Side-chain requirements of a minibinder directed at FliN

The surface that the binder covers on the flagellar motor switch phosphatase FliN, from Eubacteriales, is built around a long, exposed β-strand edge. A short helix follows this strand, and hydrophobic side chains from neighbouring strands lie alongside it. The binder is a miniprotein of 93 residues. All structures and binding effects described here come from computation, and none has been measured.

Target sequence: MSENFDRVLDIELKVSAILGRTQIALKDIFELSKGSLIELDTFEDQEVEITVNGRMIGYGQVVIVDDSFGVRITRILGEEELAKTLA

Starting binder sequence: SDDEIVWLTVEVEWVLGPDGKVKYAVARIIVEDDDDGEEITVTFEIDPEEDKKNGKLPYFKVVNSREEAKKKIKKLEKKGEDALPVIRPRKKQ

This is the structural model for those sequences.
Amino acid sequence: MSENFDRVLDIELKVSAILGRTQIALKDIFELSKGSLIELDTFEDQEVEITVNGRMIGYGQVVIVDDSFGVRITRILGEEELAKTLA
Amino acid sequence: SDDEIVWLTVEVEWVLGPDGKVKYAVARIIVEDDDDGEEITVTFEIDPEEDKKNGKLPYFKVVNSREEAKKKIKKLEKKGEDALPVIRPRKKQ
């Protein structure tokens, strides 16, 4: 048995932006087809939450750079707030 | 109760590269189970550049019941994300 549950991967930074969320009734999912659109509750110019390894660290703004989507980080949570999210 | 609508939460996550550009996206459908308090997530990887190019969202598999969704999610959790045979957004190759 491996003791690698505290893997080096916990040190690697997976930086993500939560683009948005929405709710869908189960009955409505049966109407989805290939290519169907799901609209999130986030507007295109709204700041999004930024996470590192699944923990929220701040906020960012969606941008388009050279025809690619990206996120510019606009705010990092303060030390006290960050300690709560990292715990 | 069958009197209540079963609501699912859809969450979309963009995984970012060091330059802040999107590497790939993950869509999650979260099924909350009130009976045992367990959240069950169905996850698929999606390609946002494919969506922009084609103007459409990626396809994902619809299951017929909450119990079927729970079974598929538990199977996926055991195999890990890299072994997802059930739900995978279309990728442009």

In the starting design, the binder's first strand and the loop before it form backbone hydrogen bonds along the target from Val15 to Leu26. Binder Leu8 meets the target helix, binder Trp14 rests among hydrophobic side chains, and binder Glu11 forms a salt bridge with target Arg21. Each step makes one or more changes to the binder and is compared with the baseline, the best design up to that point.

1. Changing valine 6 to tyrosine, threonine 9 to serine and tryptophan 14 to valine decreases predicted affinity. In the baseline, binder Val6 lies against target Leu26, Thr9 only grazes the target, and Trp14 nestles among target Leu19, Val62, Phe69 and Val71. The variant cannot be placed reliably. Valine is probably too small to fill the space left by the indole ring, although the other changes may contribute.

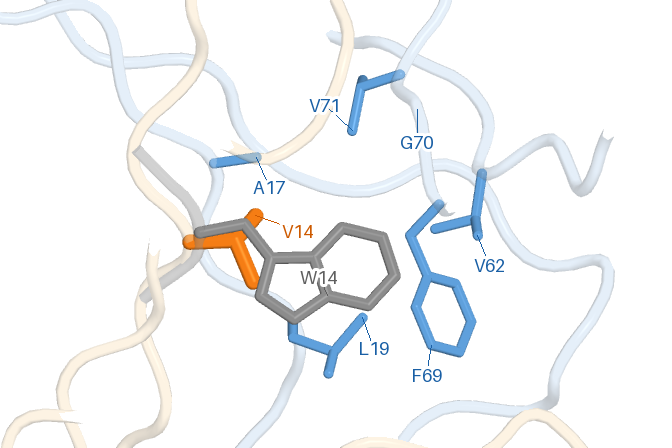
Tryptophan 14 to valine is shown with the old side chain in gray, the new one in orange and target residues, including Leu19, Val62, Phe69 and Val71, in blue. Each close-up shows one of several predicted models, with close polar atoms joined by dashes; the text follows the consensus of the predictions, so the two can differ.

2. Leucine 8 to tyrosine, in the first strand, leaves predicted affinity essentially unchanged. Tyrosine keeps the backbone hydrogen bond to target Ile24 and the packing against target Leu26 and Ile29. Elsewhere, binder Pro85 gains contact with target Ile38, while binder Val6 loses its packing against target Leu26. The site seems to accept a larger ring without benefiting from it, and the baseline stands.

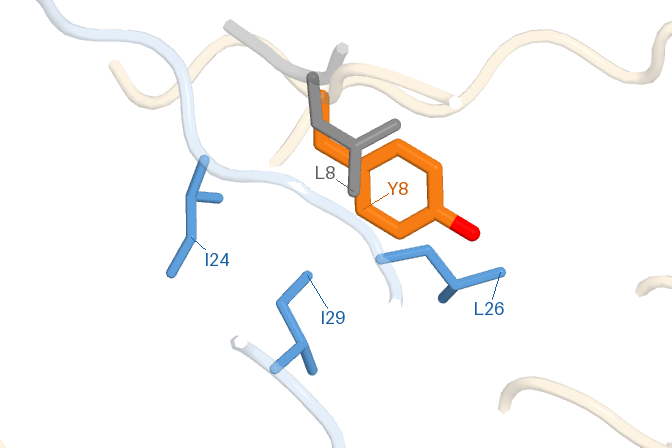
Leucine 8 to tyrosine is shown beside target Ile24, Leu26 and Ile29.

3. Together, threonine 9 to leucine, glutamate 13 to methionine and tryptophan 14 to serine are predicted to impair binding severely. No dependable binding arrangement emerges. Methionine is a poor replacement for the carboxylate of binder Glu13, which hydrogen-bonds to target Ser16, and a small, polar serine cannot cover the patch beneath binder Trp14. As in step 1, losing the tryptophan is a plausible cause, but it is not tested alone.

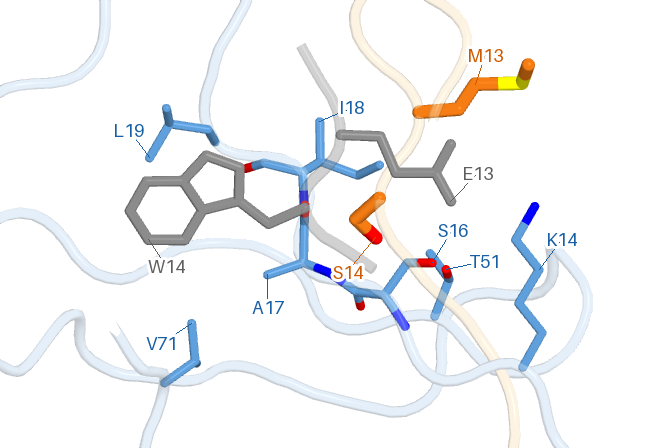
Tryptophan 14 to serine and glutamate 13 to methionine are overlaid on the baseline pose near target Ser16, Ile18, Leu19 and Val71.

4. With valine 15 to tyrosine, valine 63 to tyrosine and arginine 90 to tyrosine, predicted affinity falls sharply. Binder Val15 touches target Lys14 in the baseline, whereas Val63 in the binder's fourth strand and Arg90 in its terminal loop make no lasting contact. The variant's placement is uncertain, and these contacts do not explain so large a loss.

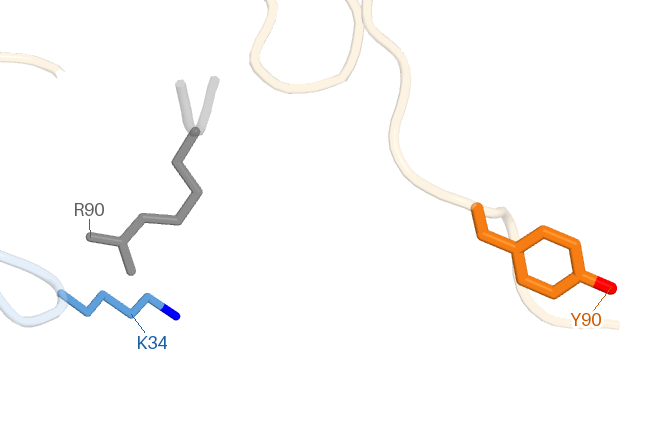
Arginine 90 to tyrosine is overlaid on the baseline pose, with target Lys34 drawn.

5. The combination of leucine 8 to valine, leucine 57 to proline and tyrosine 59 to phenylalanine is expected to reduce affinity. Of these binder positions, only Leu8 engages the target in the baseline, and the variant yields no trustworthy complex. Valine might reach the target helix less well, or proline might strain the loop before the binder's fourth strand, but the effects cannot be separated.

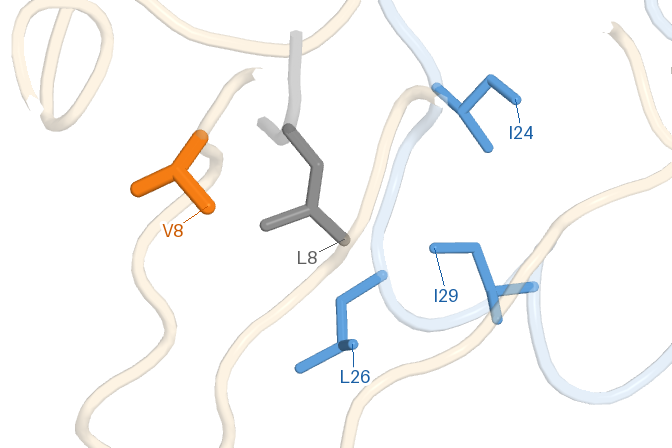
Leucine 8 to valine is superimposed on the baseline pose beside target Ile24, Leu26 and Ile29.

6. The combination of leucine 8 to valine, isoleucine 46 to phenylalanine and proline 85 to isoleucine is expected to enhance affinity. Binder Val8 keeps the leucine's contacts and also packs against target Ile24, while Phe46, in the binder's third strand, has no stable partner. The binder shifts, and its fifth strand pairs with another target strand: Ile85 forms backbone hydrogen bonds with target Ser36 and Ile38 and rests on target Leu37. Binder Ala83 and Leu84 also engage target Ser36. Proline lacks an amide hydrogen, so replacing it plausibly permits this pairing, though no variant isolates that change. All three changes enter the baseline.

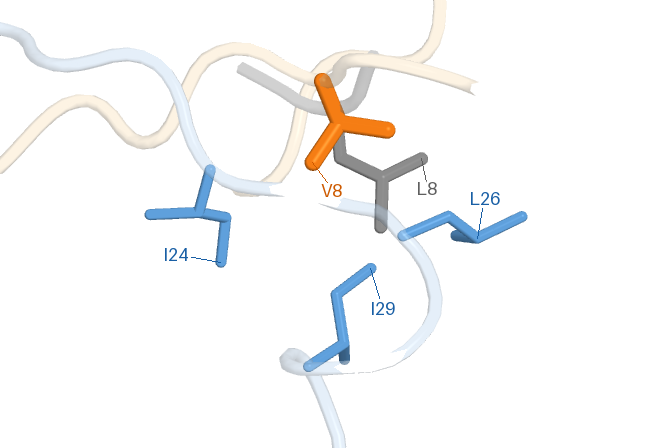
Leucine 8 to valine is shown with target Ile24, Leu26 and Ile29.

7. On changing valine 10 to tyrosine, valine 22 to tyrosine and alanine 83 to glutamine, the modelled interface deteriorates markedly. Binder Val10 pairs with target Thr22, but Tyr10 pairs with target Leu19 and Gly20 instead, so the first strand has slipped out of register. Binder positions 22 and 83 lose their backbone bonds to target Phe69 and Ser36, respectively. The baseline register may need compact side chains at some of these sites.

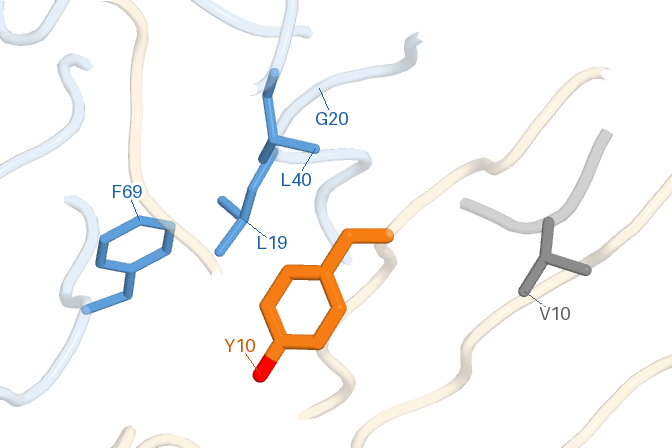
Valine 10 to tyrosine is shown near target Leu19, Gly20, Leu40 and Phe69, with the old binder overlaid on the new pose.

8. Serine 1 to aspartate, isoleucine 73 to alanine and lysine 91 to arginine have little net effect on predicted affinity. Binder position 1 stays clear of the target. Near the binder's other end, Arg91 adds a salt bridge to target Asp45, but Ala73, in the binder's helix, scarcely reaches target Leu37, against which the isoleucine packs. Gain and loss may cancel, and the changes are not kept.

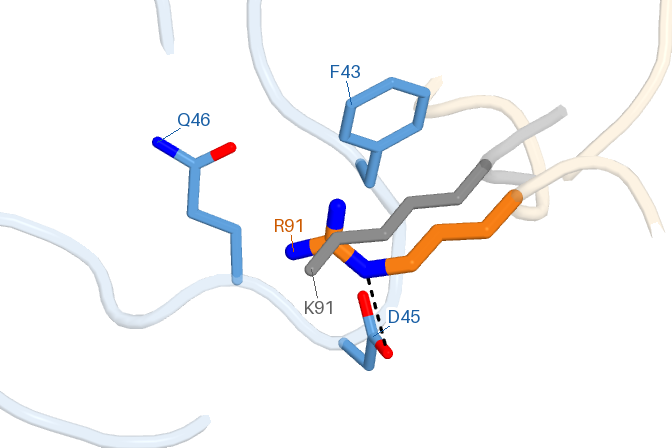
Lysine 91 to arginine is shown with target Phe43, Asp45 and Gln46.

9. Changing arginine 66 to proline, arginine 88 to lysine and lysine 91 to arginine is predicted to impair binding. Binder Arg88, in the fifth strand, hydrogen-bonds to target Thr42 and to the backbone of target Leu19, Phe43, Glu44 and Gln46. Lysine abandons this network and lies against target Leu37. Binder Pro66 loses a salt bridge to target Glu39 and may disturb its own helix, while binder Arg91 only brushes target Phe43. Any of these losses could contribute.

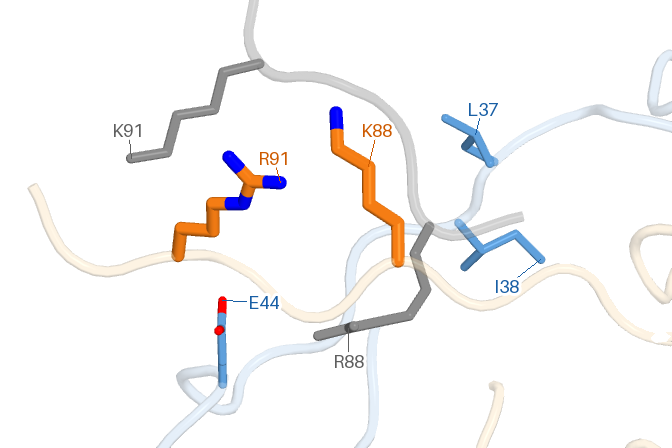
Arginine 88 to lysine and lysine 91 to arginine are shown with target Leu37, Ile38 and Glu44, the old binder being overlaid on the new pose.

10. After tryptophan 7 to phenylalanine, tryptophan 14 to proline and arginine 88 to phenylalanine, predicted affinity decreases greatly. The binder moves, and its Phe7 retains only target Gln23 as a partner. Binder Pro14 loses both the hydrophobic patch and the backbone bond to target Ala17, consistent with proline's poor fit in a strand. Binder Phe88 packs near the arginine's old site but makes none of its hydrogen bonds. Both pairing strands thus appear compromised.

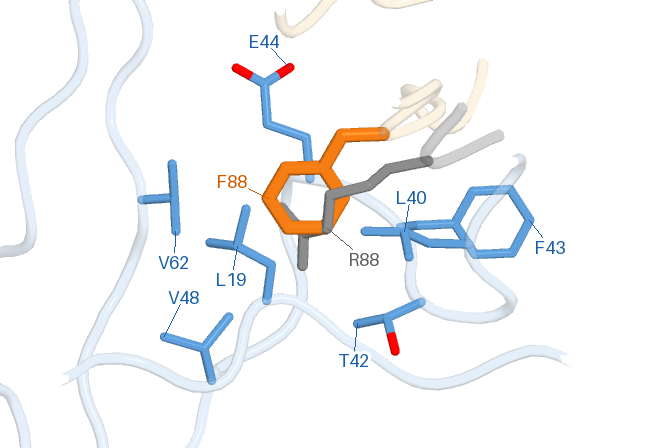
Arginine 88 to phenylalanine is shown among target Leu40, Thr42, Phe43, Glu44 and Val62.

11. With isoleucine 73 to lysine, in the binder's helix, predicted affinity rises. Both side chains lie against target Leu37. Lysine may preserve this packing through its methylene groups while offering a charged tip to solvent. The only new contact, however, brings binder Arg28 near the similarly charged target Lys14, so the contacts do not account for the gain. Lys73 joins the baseline.

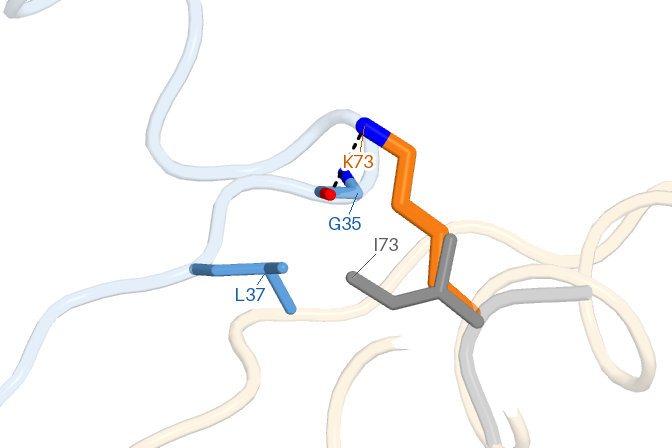
Isoleucine 73 to lysine is shown beside target Gly35 and Leu37.

12. Phenylalanine 46 to leucine decreases predicted affinity. In the current baseline, binder Phe46 rests against target Ser33, in the loop after the target helix, whereas leucine makes no persistent contact. The ring's greater reach and flat surface probably suit this position.

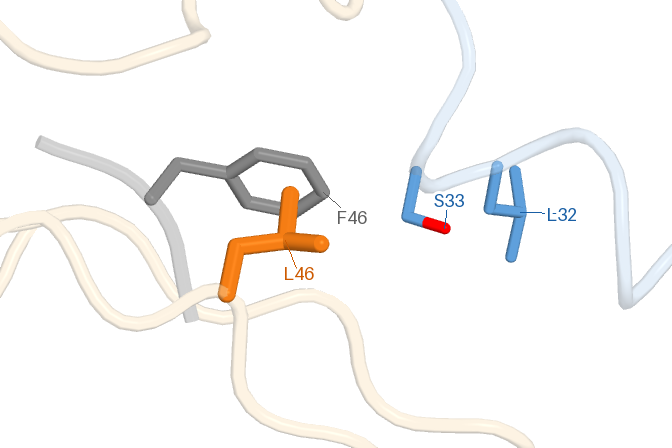
Phenylalanine 46 to leucine is shown with target Leu32 and Ser33.

13. Arginine 88 to lysine, made alone, is expected to reduce affinity substantially. Lysine still touches target Phe43 and Glu44, but the hydrogen bonds to target Thr42 and the surrounding backbone disappear. Because the charge is conserved, the site appears to need arginine's planar guanidinium group, which donates hydrogen bonds in several directions at once. This reading also fits steps 9 and 10.

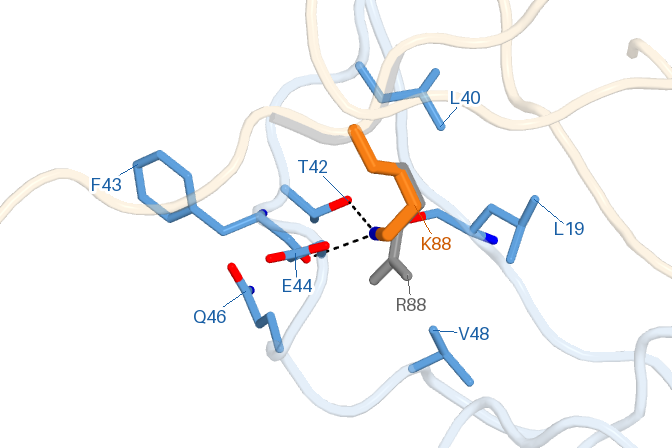
Arginine 88 to lysine is shown among target Leu19, Thr42, Phe43, Glu44 and Gln46.

14. With isoleucine 29 to tyrosine, in the binder's second strand, predicted affinity holds roughly level. Tyrosine keeps contact with the target's own Ile29 but gives up target Leu32, and packing along the binder's first strand adjusts slightly. The site appears to tolerate either side chain, and the baseline keeps isoleucine.

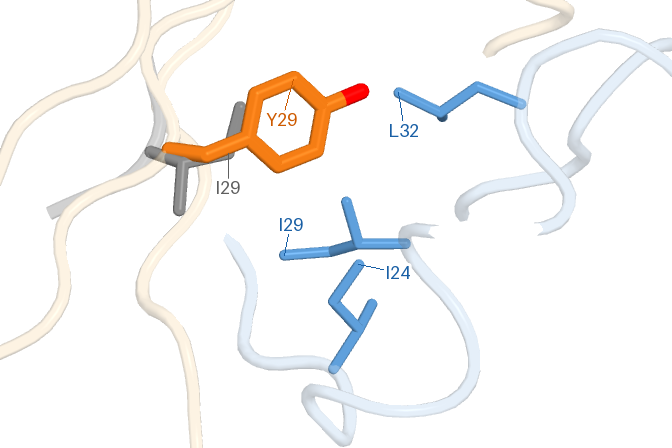
Isoleucine 29 to tyrosine in the binder is shown facing target Ile24, Ile29 and Leu32.

15. Aspartate 82 to tyrosine, arginine 90 to lysine and lysine 91 to isoleucine cause the modelled interface to deteriorate severely. Binder Tyr82 keeps contact with target Lys34 and adds Gly35, and binder Ile91 still meets target Phe43. Binder Lys90 touches target Glu44 without the arginine's salt bridge. Poorer charge pairing is a possible cause, since the step also removes an acid beside target Lys34 and a base near the target's acidic loop.

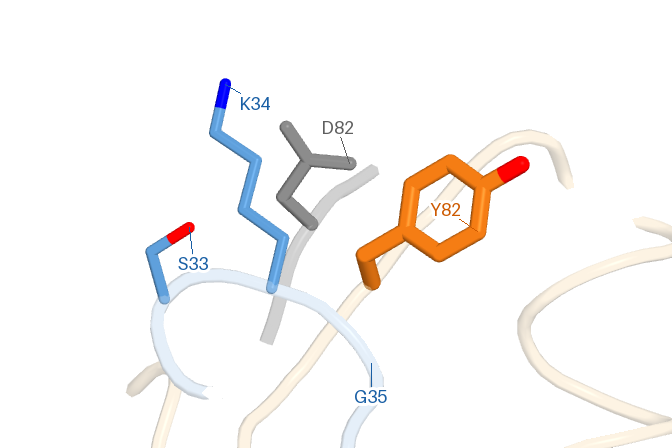
Aspartate 82 to tyrosine is shown beside target Ser33, Lys34 and Gly35.

16. On changing leucine 16 to glutamate, arginine 28 to lysine and isoleucine 87 to glutamate, predicted affinity falls steeply. In the baseline, binder Leu16 pairs with target Val15 and covers Val71, binder Ile87 pairs with target Ile38 and Leu40 and touches Glu39, and binder Arg28 sits near target Lys14. The variant has no well-defined bound position. Placing one carboxylate on a hydrophobic surface and another beside an acid is probably unfavorable, although neither is tested separately.

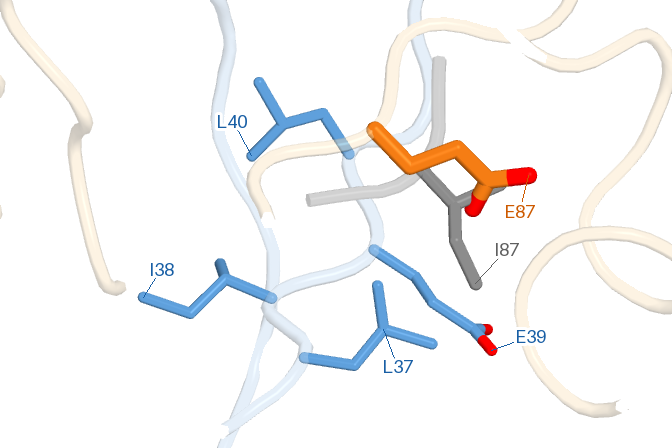
Isoleucine 87 to glutamate is shown with target Leu37, Ile38, Glu39 and Leu40.

The best design overall is the baseline set in step 11, which carries leucine 8 to valine, isoleucine 46 to phenylalanine, isoleucine 73 to lysine and proline 85 to isoleucine. Its predicted binding is far better than that of the starting design.

Final binder sequence: SDDEIVWVTVEVEWVLGPDGKVKYAVARIIVEDDDDGEEITVTFEFDPEEDKKNGKLPYFKVVNSREEAKKKKKKLEKKGEDALIVIRPRKKQ

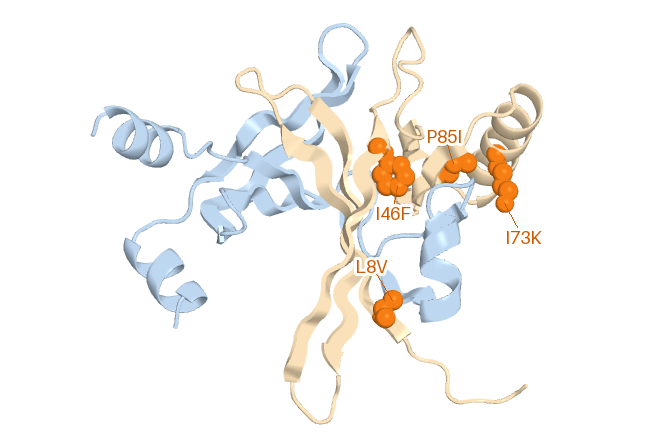
The whole final complex is shown with the target in pale blue, the binder in pale orange and the side chains that differ from the start as orange spheres.

The predictions favor a binder that pairs with two strand edges of FliN, running binder positions 6 to 16 along target Val15 to Leu26 and binder positions 83 to 87 along target Gly35 to Leu40. In the binder, the clearest preferences come from single changes: arginine at 88 to hydrogen-bond with the target loop, phenylalanine over leucine at 46, and lysine over isoleucine at 73. Combined changes suggest, less firmly, a large aromatic residue at 14, compact hydrophobic residues at 10 and 22, aliphatic residues at 16, 85 and 87, and arginines at 66 and 90 facing target Glu39 and Glu44. Binder positions 8 and 29 accept tyrosine without predicted gain. The models disfavor designs with proline within the paired stretches, a small residue at 14, acids at 16 and 87, or a side chain at 88 that keeps arginine's charge without its hydrogen bonds.